Substitutions in a minibinder against a TlpA family reductase

The target is a TlpA family protein disulfide reductase from Gammaproteobacteria.

Target sequence: MNKRQFLKCNIAAAACGAGLTALSPSALGQSGKKYGIEGQPAPEIKLDYWIDQHGEPTSFSVVESRGKWVFLKCFQNWCPGCHSSGFPTLKAFAEEFHDNPKVAIAGIQTVFEGYRSNTLEDVRKLQQRYELPIIMGHDPGDEKEHLPPITMLNYRTGGTPWLILINPEGQVVFNDFHVNREKLIEFVKEQVT

Starting binder sequence: MTEEEEIKEATKIAKSLIRHFGLTPEEFYENHKAAMGGGPSQSAYILIKKYDPEEFVEYFNSL

Co-folded model of the target and the binder:
Amino acid sequence: MNKRQFLKCNIAAAACGAGLTALSPSALGQSGKKYGIEGQPAPEIKLDYWIDQHGEPTSFSVVESRGKWVFLKCFQNWCPGCHSSGFPTLKAFAEEFHDNPKVAIAGIQTVFEGYRSNTLEDVRKLQQRYELPIIMGHDPGDEKEHLPPITMLNYRTGGTPWLILINPEGQVVFNDFHVNREKLIEFVKEQVT
Amino acid sequence: MTEEEEIKEATKIAKSLIRHFGLTPEEFYENHKAAMGGGPSQSAYILIKKYDPEEFVEYFNSL
């Protein structure tokens, strides 16, 4: 997959929200039965377990984050791509924006494979390992029924790592397995500075 | 885990994804083949390495 071409196209579309986006990839992507929900309203993520950056119980709401840019990163503890690419990207984004009141960030363990290798304890361990100053959640699915995690169902995520960028109006403007993290950060800085 | 056991477990996950996303077996294969390059789903990776597209569709439809 040519990540730079895909990211460039999707980020440019978001940056040109002032009228050049009549050909939004999100509307075309869903009709083609691919993953993601670009161009659609971001659903709520109702989880029982969220922790803050200190590992203490907290809450997080996509719907209540309207007015902010929202960056979500889906991961699994066992996932090699999450360790090699996903968490470094999340860390870089969090370093730029975790203190910015116009930006909300969450990492979500979306369990759909290897259920016993993706425990709630792993969420805190990963938060500590990668020094992530952000809210993180656990979306366990249902191993007995082979039911995917609710985030995966509602956002049609393709697996992990998966990232989602939501604009202040609550619309998903970008979602994919990978991103050019420098271009992502540059774009969001321009929006929230 | 044996290859047979890996394929059985991967098949359960693939059936769940196909069902819940409303995909055909062809669409599932194509979506994950296009995303190959780091294992966005280990279950899909196992099946795509084992089967070519036509073999996968025949396998899945035989279930």

All structures and binding changes described here are computed predictions, not laboratory measurements.

The first candidate carries G38K, in a binder loop. In silico, its affinity improves greatly over the starting design. Glycine has no steady contact with the target, whereas lysine lies against target F177 and H178 and hydrogen bonds to H178 through its own backbone. The long side chain probably reaches surface that glycine leaves uncovered. This candidate becomes the parent, the design on which further substitutions are made.

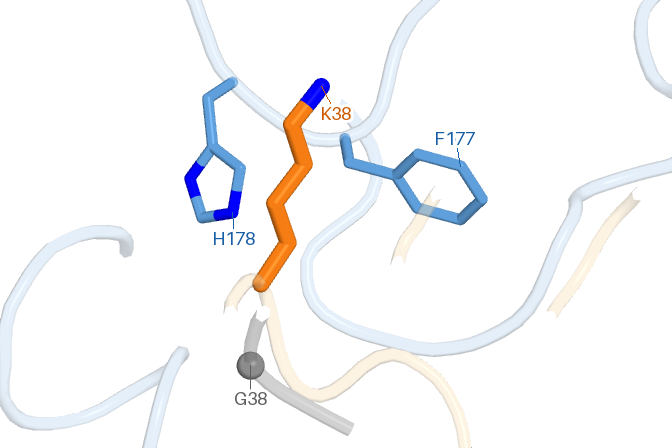
G38K beside target F177 and H178, with the old residue in gray, the new side chain in orange and target residues in blue. Throughout, dashed lines are the polar contacts of just the one model drawn; the text follows the consensus of the predictions, so the two can differ.

Carrying H20F in helix 1 and Q42M in helix 3, the binder is predicted to bind about as well as the parent. Binder H20 touches target L147, P148 and L153, while phenylalanine touches M152 and L153. Methionine keeps glutamine's contact with target W78 and its backbone hydrogen bond to E113, and adds P80. Elsewhere, binder N31 gains a hydrogen bond to target Y35 and binder S16 loses one to target H146. The gains and losses may cancel, and neither substitution is kept.

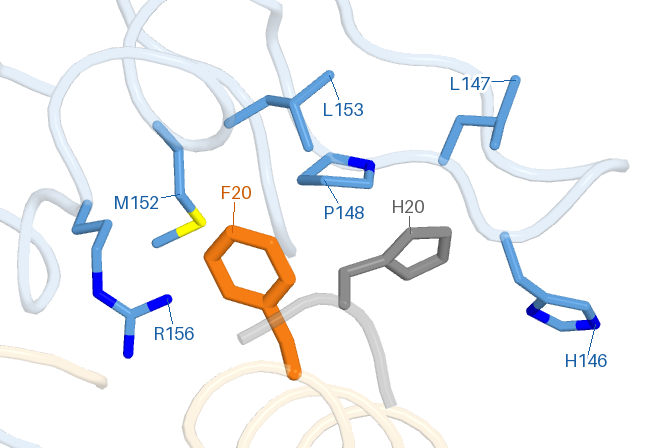
H20F among target H146, L147, P148, M152, L153 and R156.

With N31E in helix 2 and P40K in the following loop, predicted binding goes up. Glutamate gives up asparagine's hydrogen bond to the backbone of target K33, but rests against K34 as well as Y35, where a negative charge may suit the nearby lysines. Binder K40, like proline, touches target F177 and shares a backbone-to-backbone hydrogen bond with T160. Binder K38 loses its bond to target H178, so that bond seems dispensable. This comparison cannot divide the credit, and both substitutions enter the new parent.

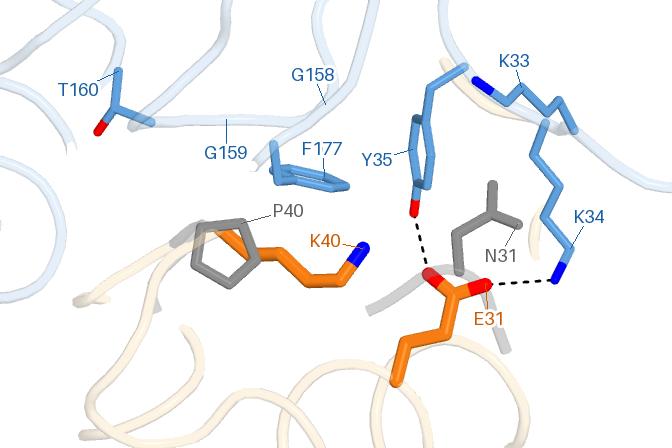
N31E and P40K with target K33, K34, Y35, G158, G159, T160 and F177.

When K40F in the loop and Q42L in helix 3 are modeled together, the complex is strongly destabilized. Both positions keep their backbone hydrogen bonds, but the side chain at 40 trades target F177 for W78, and leucine touches target W78 without reaching P80 as the parent's glutamine does. Either change, or their meeting at the same tryptophan, could be responsible. The parent stays.

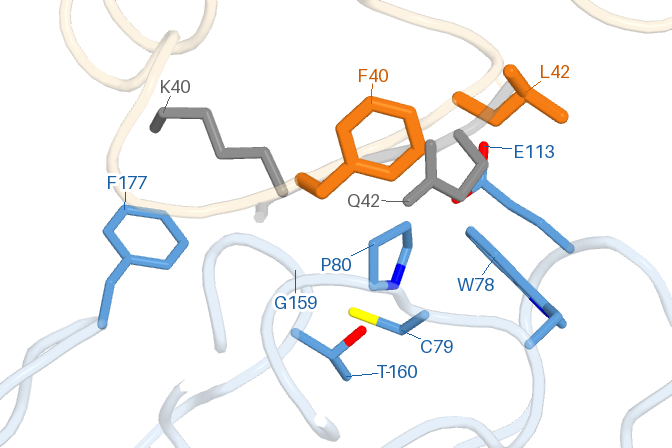
K40F and Q42L near target W78, P80, E113, T160 and F177.

Relative to the parent, I13Y in helix 1 makes the predicted interaction much weaker. Isoleucine sits against target F112 and E113. Tyrosine leaves F112, touches E113 and Y115, and hydrogen bonds to target E143. These contacts alone do not explain so large a drop, though the bulky ring may fit poorly here. The substitution is discarded.

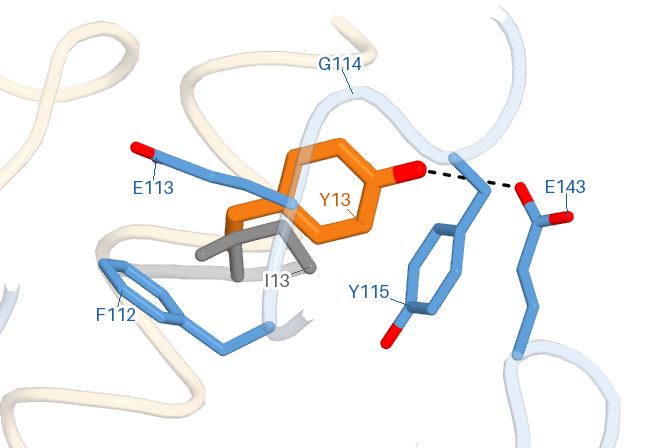
I13Y with target F112, E113, G114, Y115 and E143.

The computed affinity of the K12V candidate, also altered in helix 1, is on par with the parent's. Lysine only grazes target H146, and valine makes fuller contact with it. Binder E9 also ceases to sit near the like charge of target E143. Both changes look favorable chemically, yet they bring no clear gain, and K12 is retained.

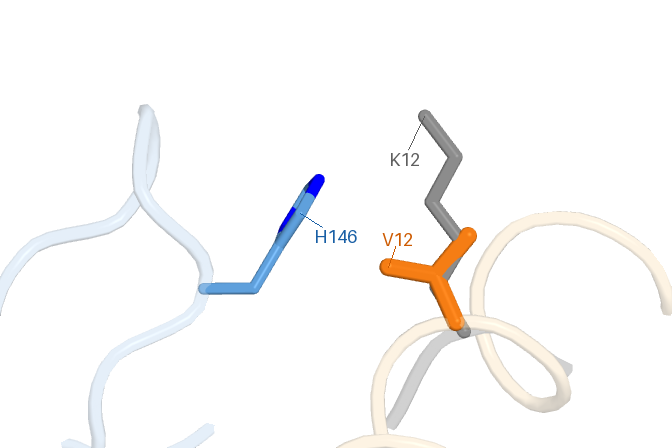
K12V next to target H146.

Carrying I13V in helix 1, the binder is expected to bind much like the parent. The smaller valine keeps target E113 but loses F112, while binder E9 gains a hydrogen bond to target H146. Since valine gives up F112 at no clear cost, tyrosine's problem is more plausibly its size or shape than that missing contact. The parent keeps I13.

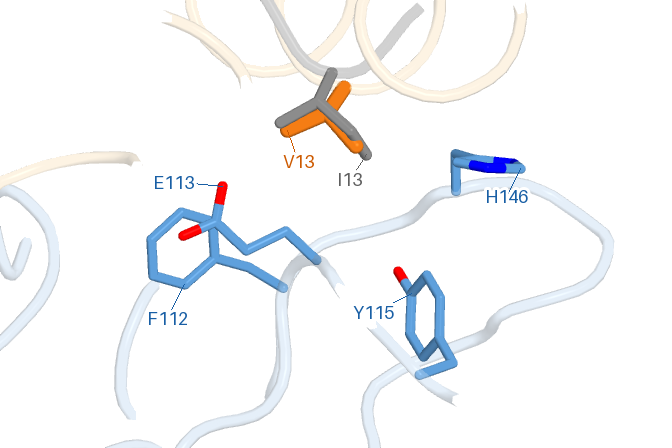
I13V with target F112, E113, Y115 and H146.

With E31A in helix 2, predicted binding goes down sharply. Alanine still touches target Y35 but no longer reaches K34, and it has no charge to complement that lysine. The backbone hydrogen bond from binder K38 to target H178 returns without rescuing the candidate. Glutamate's reach, its charge or both appear to matter, and E31 stays.

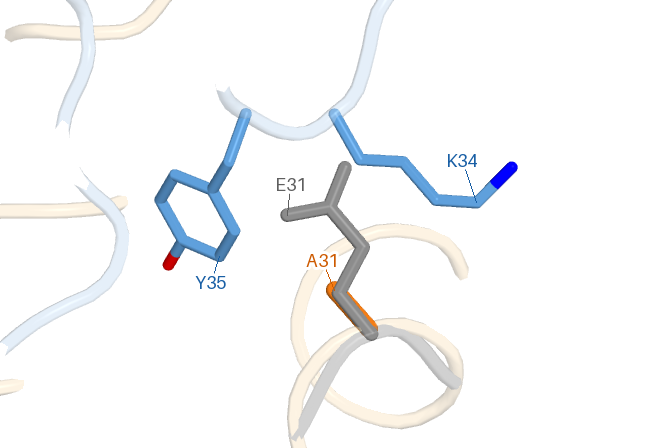
E31A beside target K34 and Y35, with the old binder laid onto the new pose.

When L23R, in the loop after helix 1, is modeled with E31T in helix 2, the complex is greatly destabilized. In the parent, both original residues lean on target K34, and E31 also meets target Y35. The candidate cannot be placed reliably on the target, so its contacts are unknown. Adding a positive charge and removing a negative one beside a lysine is a plausible cause, but the effects cannot be separated. Neither substitution is carried forward.

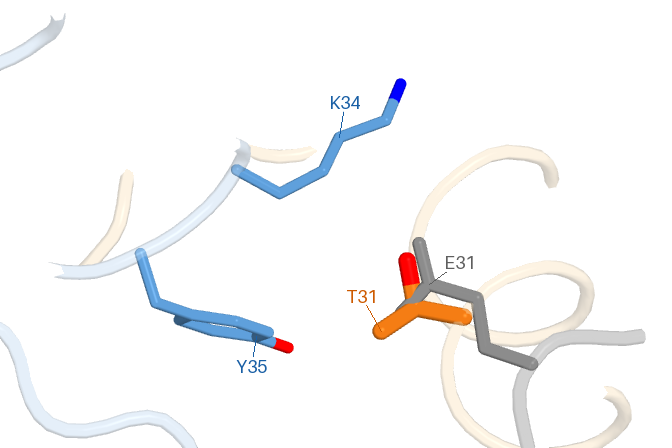
E31T with target K34 and Y35.

Relative to the parent, E9I in helix 1 together with the loop substitution K38N makes the modeled interaction far weaker. Isoleucine removes the like charge near target E143 but finds no lasting contact. Binder K38 by now only brushes target P161 and H178, and asparagine is similarly loose against P80, G81, S84 and H178. Losing the lysine is a reasonable suspect given G38K, although such light contacts do not explain the drop and E9I may contribute. The parent is unchanged.

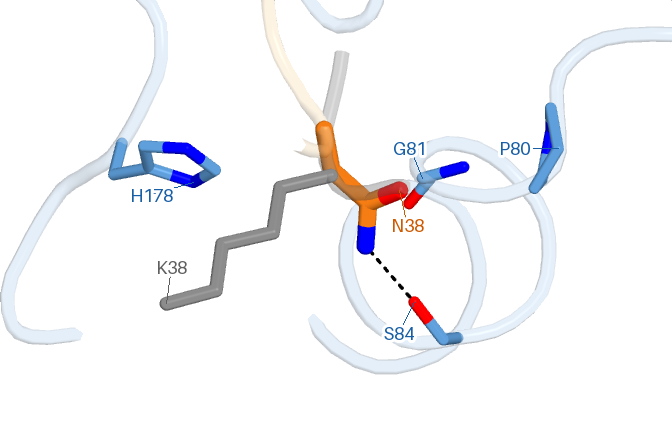
K38N near target P80, G81, S84 and H178.

In silico, the affinity of a candidate with the loop substitution K40F alone roughly matches the parent's. Phenylalanine leaves target F177 for W78, C79 and P80, while the backbone bond to T160 holds. This points to Q42L as the damaging part of the earlier pair, at least alongside F40. Unbranched glutamine and methionine can both reach target P80 from position 42, and branched leucine may fit less well. K40 is retained.

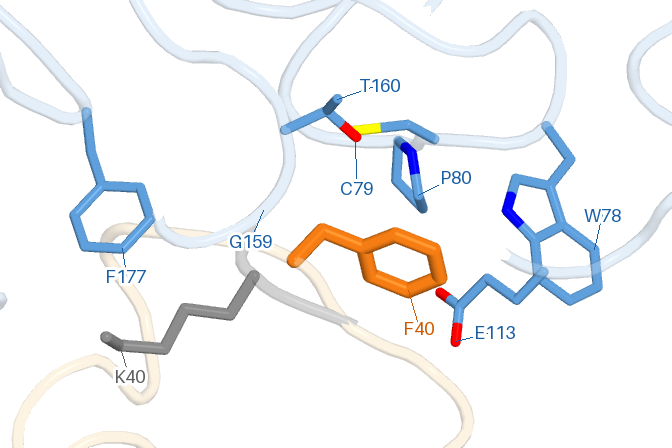
K40F with target W78, C79, P80, T160 and F177.

Carrying S41N, in the loop just before helix 3, the binder is predicted to bind about like the parent. Asparagine stays against target F112 but loses serine's hydrogen bond to E113. Meanwhile, binder I13 and L17 lose contact with target F112, and binder E9, I13 and S16 gain contacts with target H146, which may compensate. The substitution is not adopted.

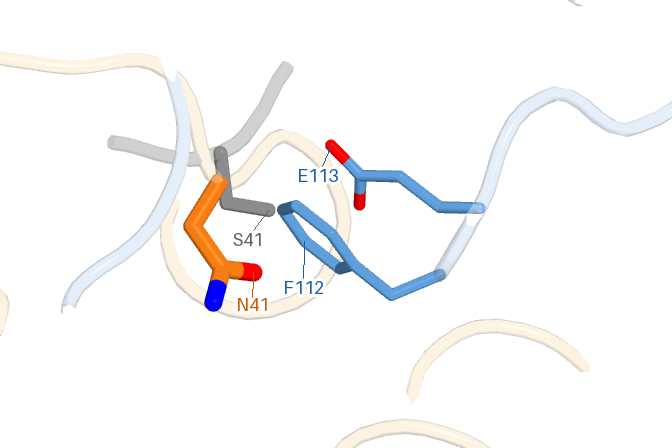
S41N beside target F112 and E113.

With A35P, in the binder loop after helix 2, predicted binding goes up. Neither alanine nor proline touches the target consistently, so direct contacts do not explain the gain. Proline restricts backbone motion and may hold the loop in a shape suited to the target. This candidate becomes the parent.

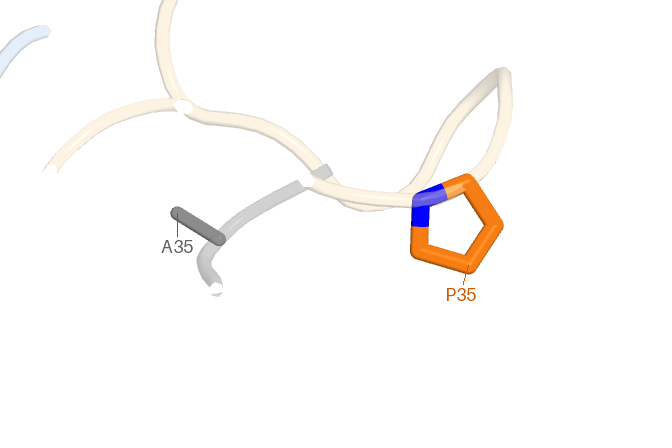
A35P, with the old binder laid onto the new pose and no target residue close enough to draw.

When E31N is modeled, restoring the starting residue in helix 2, the complex is strongly destabilized. Asparagine, like alanine, keeps target Y35 but loses K34. Binder E27 also loses contact with target K34, and binder K40 with target G158. This isolated reversal supports N31E as a contributor to the earlier paired gain and again suggests that a long acidic side chain suits this spot. E31 stays.

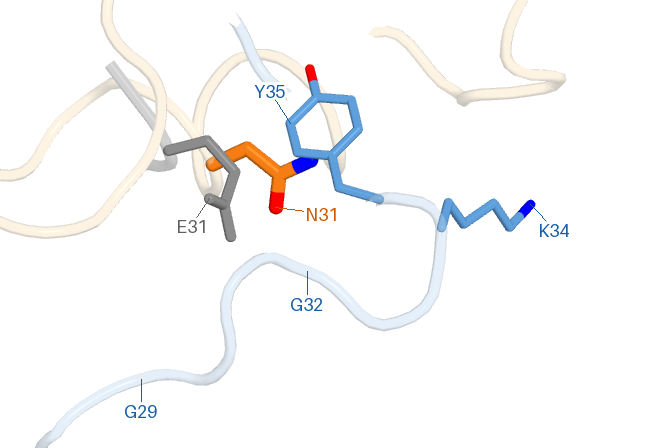
E31N with target G29, G32, K34 and Y35.

Relative to the parent, E31I in helix 2 combined with S41R in the loop makes the predicted interaction much weaker. No dependable bound arrangement emerges, so the new contacts cannot be read. Isoleucine removes the acid beside target K34, while arginine puts a large side chain where serine meets target F112 and E113. Losing E31 could suffice, judging from the other candidates, but S41R is untested alone. Both are discarded.

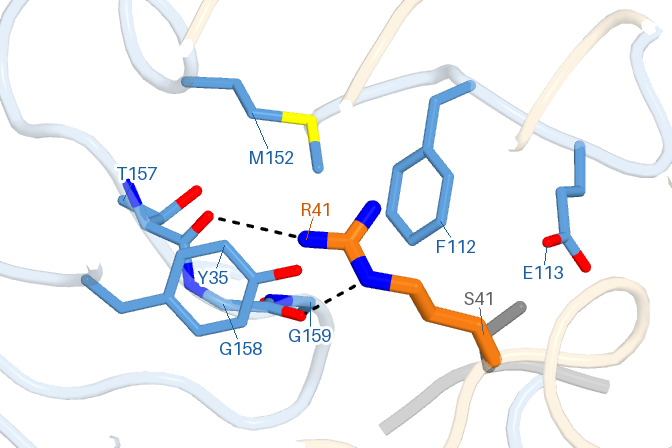
S41R with target Y35, F112, E113, M152, T157, G158 and G159.

The best design overall carries N31E, A35P, G38K and P40K. It is predicted to bind far better than the starting design, and its interface is modeled with confidence.

Final binder sequence: MTEEEEIKEATKIAKSLIRHFGLTPEEFYEEHKAPMGKGKSQSAYILIKKYDPEEFVEYFNSL

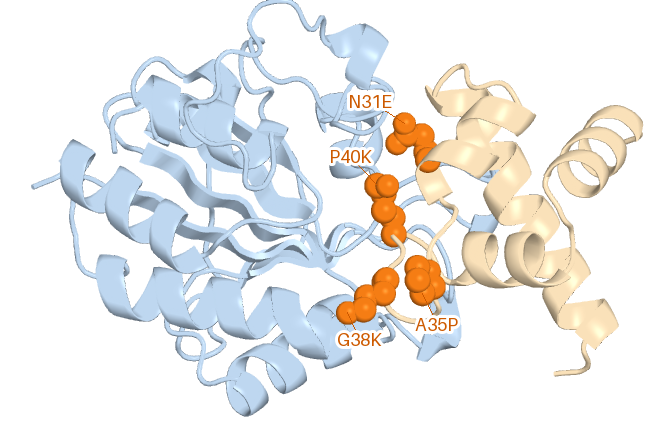
The final complex, with the target in pale blue, the binder in pale orange and side chains that differ from the start as orange spheres.

Against this target, the predictions favor a binder that surrounds target K34 and Y35. Binder E27 forms a salt bridge with the lysine, binder H32 hydrogen bonds to the tyrosine, and binder L23 and E31 touch both. Glutamate at 31 is the best-supported preference, since every candidate that removes it fares far worse. In the loop after helix 2, the predictions favor proline at 35 and lysine at 38, although neither has a firm target contact in the final model.

Along helix 1, binder I13, L17, H20 and F21 supply nonpolar or ring side chains to a surface that includes target F112, L147, M152 and L153, and binder S16 bonds to the backbone of target H146. Position 13 accepts isoleucine or valine. Position 40 bonds to target T160 through its backbone and accepts lysine or phenylalanine. The polar binder residues S41, Q42 and S43 hydrogen bond to target E113, though asparagine is tolerated at 41 without that bond. The predictions argue against tyrosine at 13 and against shorter, neutral residues at 31. From paired substitutions only, they also suggest avoiding leucine at 42 and the combination of E9I with K38N.